# Reshaping a nanobody's interface with a DUF1858 protein

The surface this nanobody covered had a helix displaying hydrophobic side chains beside an arginine, a short strand with backbone available for hydrogen bonding, and neighbouring loops. It belonged to the target, a DUF1858 domain-containing protein from Bacillota. All the structures and binding effects described here were predicted by computation, and none was measured.

Target sequence: MKITKDMTIFETIRSHPKAIEVFKSFDMACSGCMAVMDETIEQGARRHGTDLDNLLDELNALFEQEGTV

Starting nanobody: EVQLVESGGGLVQAGGSLRLSCAASGFTSGINDMDWYRQAPGKQRVVVASIFSSGFTMYSNSVKGRFTISRDNAKNTVYLQMNSLKPEDTAVYYCAAYRLLRPGGDSILYWGQGTQVTVSS

Computed backbone of the complex, before any changes:
Amino acid sequence: MKITKDMTIFETIRSHPKAIEVFKSFDMACSGCMAVMDETIEQGARRHGTDLDNLLDELNALFEQEGTV
Amino acid sequence: EVQLVESGGGLVQAGGSLRLSCAASGFTSGINDMDWYRQAPGKQRVVVASIFSSGFTMYSNSVKGRFTISRDNAKNTVYLQMNSLKPEDTAVYYCAAYRLLRPGGDSILYWGQGTQVTVSS
């Protein structure tokens, strides 16, 4: 599964049990920070000042290791 | 077999409140996320609230601050507390259960029958 900037944060988190930990490591997953399920990864990164390319790299690294076994 | 039964829908005036319930059965353990979707006439069914197996919650922008999803694991029941209701909240509300079969892979979404919520102005 490839994670793209246009996927919602909601879709991404529910697709892998460890995905929320990646968002937390980028300071994107506090209870007050992540209340809106409509937000895309790109929009969330912009709102939090996060490096989108690094975020996507970590998400894709996570999802690739589960898909390749 | 997973079964989801919604209740608590009805007619309410704008500004009012309703509490929806979703009784779930047939689950093995608490690894499922539970969602509320809604479908207005002529529109697509959209998710408005979710509670993850971890207890983490998310809301759509349209309901954030007005709706609260909660779960009672002892009763296998999920609730949607809907406050400050508006006519645009009028829809059939569906409970759904999400089971991830494989990380980064296949998943299953189970649906309830739906309960009608009508908000009059």

Residues are numbered sequentially along each chain, without an antibody numbering scheme. Each mutant was built from the best design up to that point, called the working design, and compared with it. Changes were always made in the binder.

## Y59H and G104Y

The first mutant combined Y59H in CDR2 with G104Y in CDR3 and was predicted to bind about as well as the start. Binder position 59 kept its backbone hydrogen bonds to target A35 and M37, and position 104 kept its bond to target S15. Bonds between backbones need no particular side chain, which may explain the tolerance. Elsewhere, binder F56 gained contact with target A29, while binder L100 lost target S15. Neither change was kept.

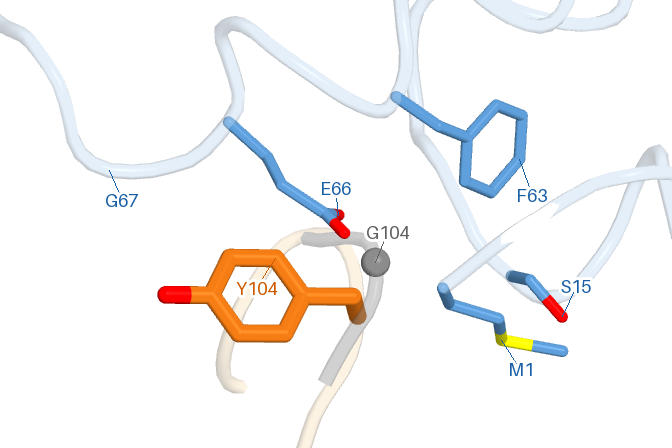
G104Y near target S15, F63 and E66, with the old side chain in gray, the new one in orange and target residues in blue. Dashes in these pictures mark polar contacts in a single prediction; the text goes by what most predictions agree on, which may be fewer bonds.

## Y59L

Y59L left predicted binding essentially unchanged. Leucine replaced the aromatic ring with a smaller, branched group but made the same backbone bonds to target A35 and M37. The starting sequence remained the working design.

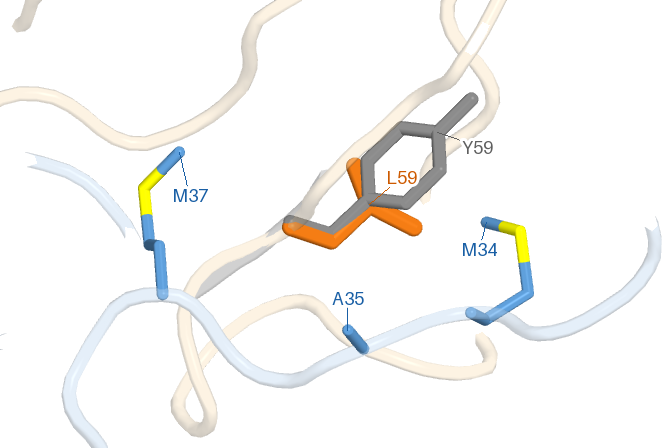
Y59L beside target M34, A35 and M37.

## F56W

Enlarging a CDR2 ring with F56W made no appreciable difference to predicted binding. Phenylalanine had rested against target I20 and M34, whereas tryptophan lay against target K24 and A29. The larger ring seemed to trade one patch for another of similar value, and F56 stayed.

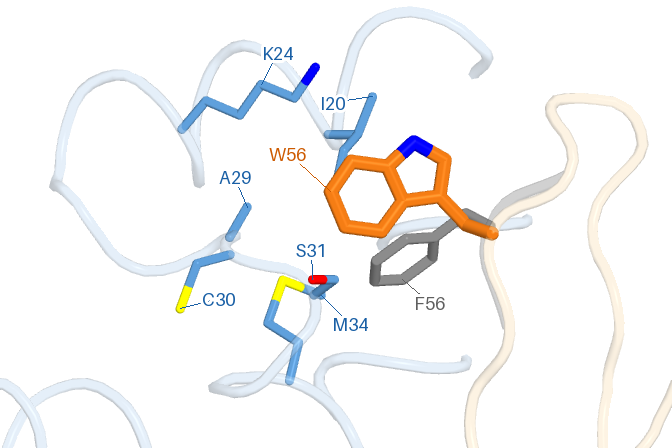
F56W among target I20, K24, A29 and M34.

## Y59F

Y59F was predicted to neither strengthen nor weaken binding, and was set aside. Removing the tyrosine hydroxyl preserved the backbone bonds to target A35 and M37, suggesting that the hydroxyl contributed little.

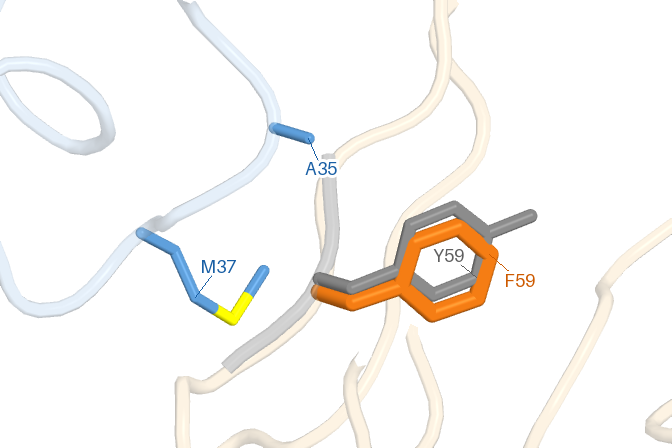
Y59F with target A35 and M37.

## D35N

D35N, in CDR1, was predicted to strengthen binding. Aspartate had formed a salt bridge with target R14, and the neutral asparagine made a hydrogen bond to it instead. Binder D33 took over the salt bridge, so the arginine still had an acidic partner. Binder F56 also reached target A29, though binder Y98 lost its bond to the backbone of target R14.

One plausible reading is that the arginine was better served by an acid and an amide than by neighbouring acids, which repel each other and are costly to remove from water. D35N entered the working design.

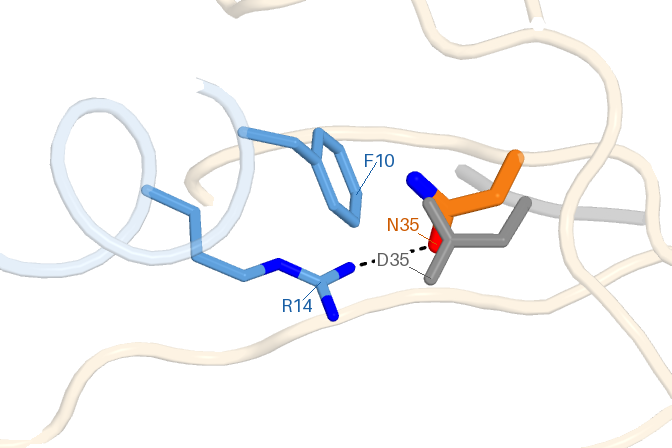
D35N next to target F10 and R14.

## Y59L in the N35 background

Tried again with N35 in place, Y59L was predicted to stabilize the complex. In this working design, tyrosine touched target M34 and bonded to the backbone of target M37, but lacked the earlier bond to target A35. Leucine kept those contacts and restored the missing bond.

Other parts of CDR2 shifted too. Binder F52 exchanged target R14 for I20, while target C33 gained a contact from binder F56 and a backbone bond from binder T57. The smaller side chain may have let CDR2 settle along the target strand, although the contacts do not show why this depended on N35. A previously neutral change had paid off in a new background, and it was carried forward.

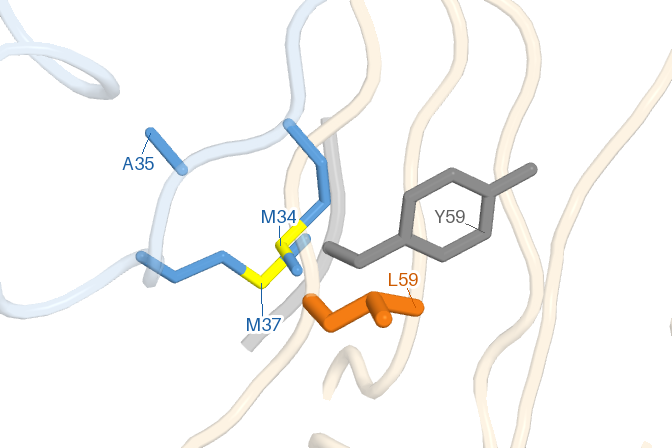
Y59L in the N35 background, with target M34, A35 and M37.

## T57L and P103I

The mutant carrying T57L in CDR2 and P103I in CDR3 was predicted to bind better. Leucine retained the backbone bonds to target C33 and A35, giving up threonine's side-chain bond to the target C33 backbone for hydrophobic contact with target M34. Nearby, binder S54 and G55 gained hydrogen bonds to target S31 and G32, respectively.

Proline had leaned on target H16, P17 and E66. Isoleucine kept only the histidine contact but added a backbone bond to target G67, and binder L100 reached target V69. Both changes were kept, though this mutant alone could not divide the credit.

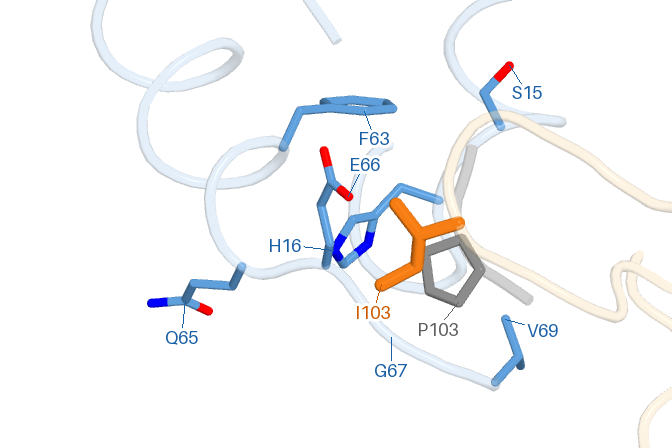
P103I near target H16, E66, G67 and V69.

## I103P

Putting proline back with I103P was predicted to weaken binding. Contacts with target P17 and E66 returned, but the backbone bond to target G67 disappeared. Target V69 also lost its contact with binder L100 and its backbone bond with binder L101.

Because L57 stayed in place, this reversal showed that isoleucine contributed in its own right. Proline has no backbone NH and restricts the shape of a loop, either of which could have hindered pairing with the target's tail. I103 was retained.

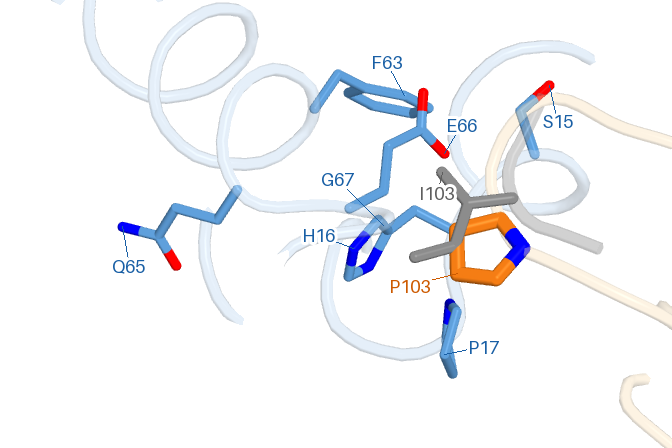
I103P with target H16, P17, E66 and G67.

## F56L and L57I

Together, F56L and L57I in CDR2 were predicted to destabilize the complex. The phenylalanine had spanned target I13, I20, A29, C33 and A35, of which leucine reached only I20. Isoleucine at binder position 57 kept its hold on target M34 and A35 but lost the backbone bond to target C33. Binder F52 also parted from target I20.

A less completely filled hydrophobic patch and poorer backbone pairing were both plausible causes. The changes were not tested separately, and both were dropped.

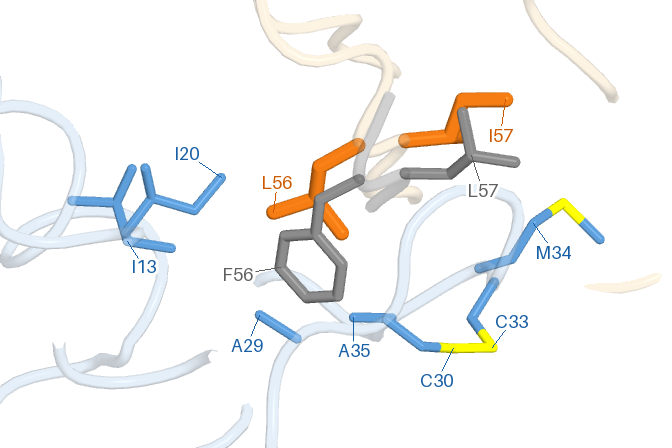
F56L and L57I among target I13, I20, A29, C33, M34 and A35.

## D33Q and F52M

With D33Q in CDR1 and F52M in CDR2, the nanobody was predicted to bind far worse. Glutamine still touched target R14 but could not form aspartate's salt bridge, and binder N35 and Y37 lost their hydrogen bonds to that arginine. The F52 ring had covered target F10, I13 and I20, whereas methionine met target I13 and P17.

The mutant thus gave up both a charge pairing and a broad, rigid hydrophobic face. Either or both could account for the large loss, and neither change was adopted.

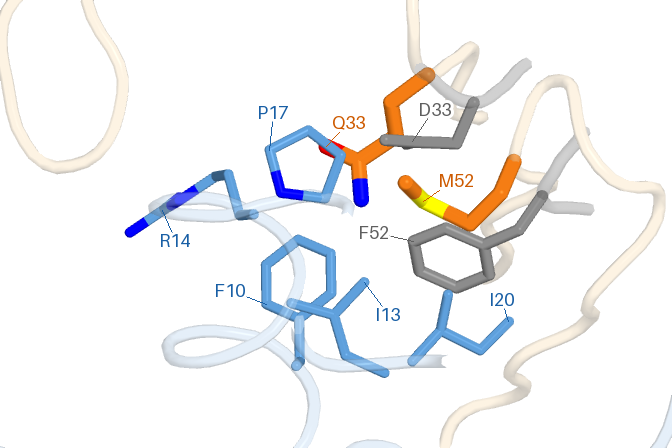
F52M and D33Q with target F10, I13, R14, P17 and I20.

## S50V

Predicted binding held steady with S50V in CDR2. Serine had only grazed target F10 and M37, and valine made fuller contact with both, while binder N35 lost its bond to target R14. The extra hydrophobic contact brought no net benefit, so S50 stayed.

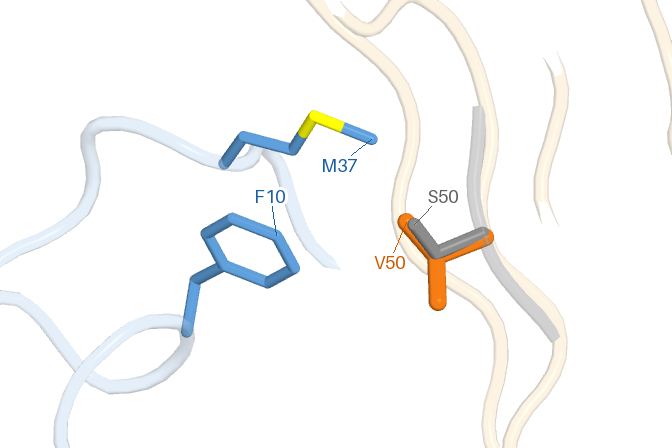
S50V beside target F10 and M37.

## Y98Q

The CDR3 change Y98Q was predicted to weaken binding and was discarded. Like tyrosine, glutamine lay against target R14 and bonded to its backbone. Binder N35 and Y37 lost their bonds to that arginine, while binder F52 gained contact with it and binder N32 bonded to the backbone of target I13. These contacts do not settle the cause, though glutamine may have offered the arginine less surface to rest on.

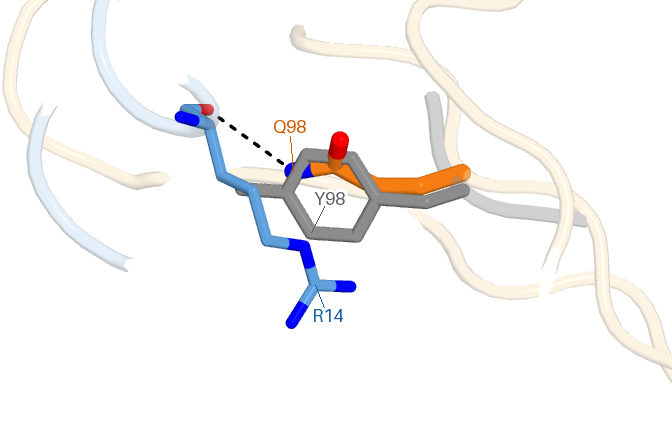
Y98Q with target R14.

## N32V

N32V, in CDR1, had little predicted effect on the complex. Asparagine had just brushed target P17, and valine was similarly peripheral to target I13 and R14. The position seemed too loosely engaged for this swap to matter, and N32 remained.

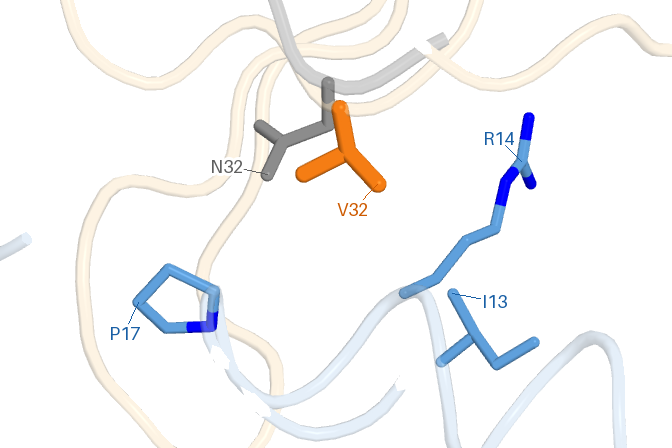
N32V near target I13, R14 and P17.

## S50D and F56A

Combining S50D and F56A in CDR2 was predicted to destabilize the complex severely. Alanine reduced the ring's broad footprint to a glancing contact with target I20. Aspartate, where serine had made only light contact, pressed a charge against hydrophobic target F10 and M37. Binder V47 lost target F10, and binder N35 and Y37 lost their bonds to target R14.

Vacating a hydrophobic patch and burying a charge are both usually costly, but their shares could not be separated here. The working design stood.

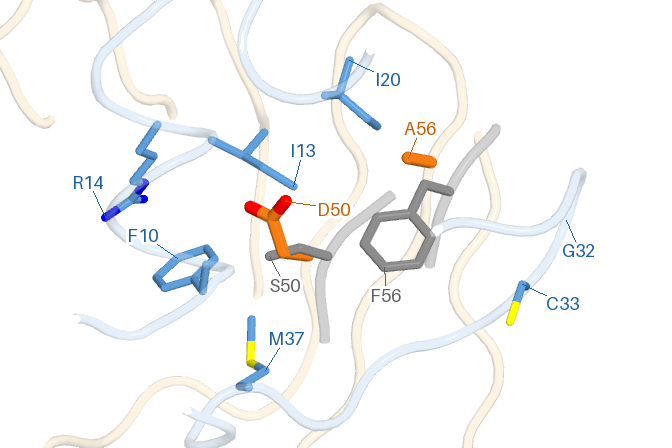
F56A and S50D among target F10, I13, I20, C33 and M37.

## Y98R

The Y98R mutant was predicted to bind about as well as the working design. Arginine preserved tyrosine's contact with target R14 and the bond to its backbone, despite bringing positive charges close together.

Binder N35 and Y37 lost their bonds to target R14 just as they had with glutamine, so that loss alone could not explain the Y98Q result. Tyrosine and arginine both carry large, flat groups, and such a surface may have mattered more here than charge. Y98 was kept.

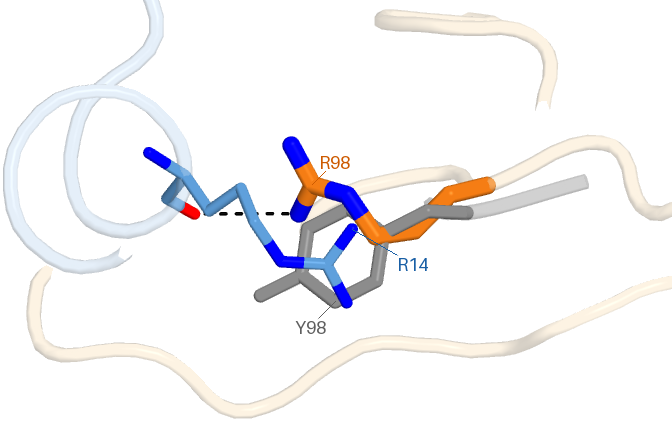
Y98R with target R14.

## L100H

L100H, in CDR3, was predicted to weaken binding sharply. Leucine had nestled among target R14, S15, H16 and V69, linking the end of the helix to the tail. Histidine touched only target P17, and the backbone bonds from binder L101 to target V69 and from binder I103 to target G67 both vanished.

The flat, more polar ring probably could not fill leucine's place, leaving the pairing with the tail unsupported. Leucine stayed.

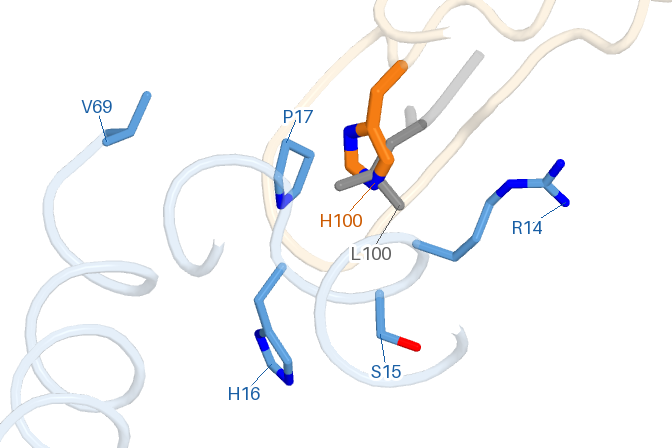
L100H among target R14, S15, H16, P17 and V69.

## N35D and L59Y

Restoring the starting residues with N35D and L59Y gave a mutant predicted to bind much worse. Aspartate turned the hydrogen bond to target R14 back into a salt bridge, while binder Y37 lost its bond to that residue. Tyrosine kept the backbone bond to target M37 but lost leucine's bond to target A35 and its contact with target M34. Binder F52 and S54 also let go of target I20 and S31, respectively.

The result agreed with the earlier individual gains from D35N and Y59L, without revealing which reversal cost more. Neither reversal was kept.

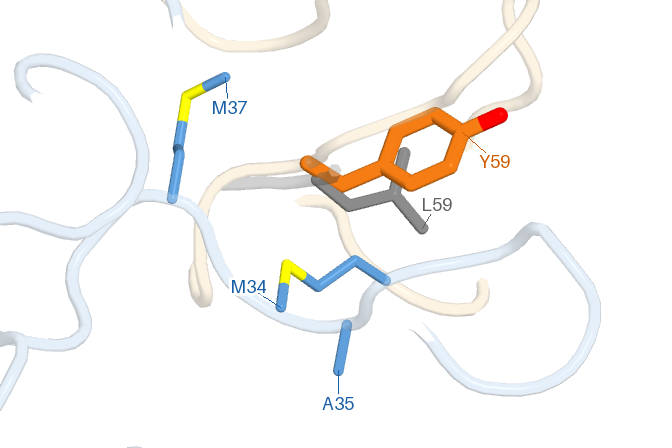
L59Y beside target M34, A35 and M37.

## The design with D35N, T57L, Y59L and P103I

The best design overall carried D35N, T57L, Y59L and P103I. It was predicted to bind far better than the starting nanobody, and its interface was modelled with confidence.

Final sequence: EVQLVESGGGLVQAGGSLRLSCAASGFTSGINDMNWYRQAPGKQRVVVASIFSSGFLMLSNSVKGRFTISRDNAKNTVYLQMNSLKPEDTAVYYCAAYRLLRIGGDSILYWGQGTQVTVSS

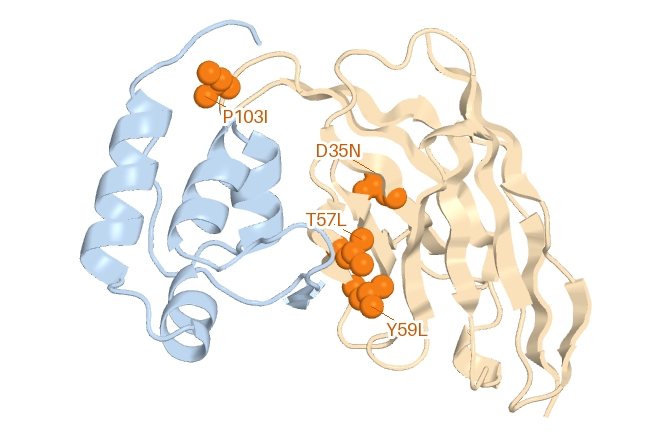
The whole final complex, with the target in pale blue, the binder in pale orange and side chains that differ from the start as orange spheres.

## What this target wants from a binder

Around target R14, the predictions favored an acid at binder position 33, a neutral amide at 35 and a large side chain at 98, where tyrosine and arginine both served. On the hydrophobic face formed by target F10, I13 and I20, they favored keeping aromatic rings at binder positions 52 and 56, although the evidence against removing those rings came from paired changes. Binder V47 and M58 also covered target F10 and M37 but were never varied.

Backbone pairing carried much of the rest. The favored CDR2 ran along target C33 to M37, with binder leucines 57 and 59 against target M34. The favored CDR3 paired with target G67 and V69, supported by aliphatic side chains at binder positions 100 and 103.

The predictions argued against aspartate at binder position 35, glutamine at 98, histidine at 100 and proline at 103, and more tentatively against an acid at 50 or a smaller side chain at 56. Overall, they favored side chains that fitted the hydrophobic surface while leaving both loops able to pair with the target's backbone.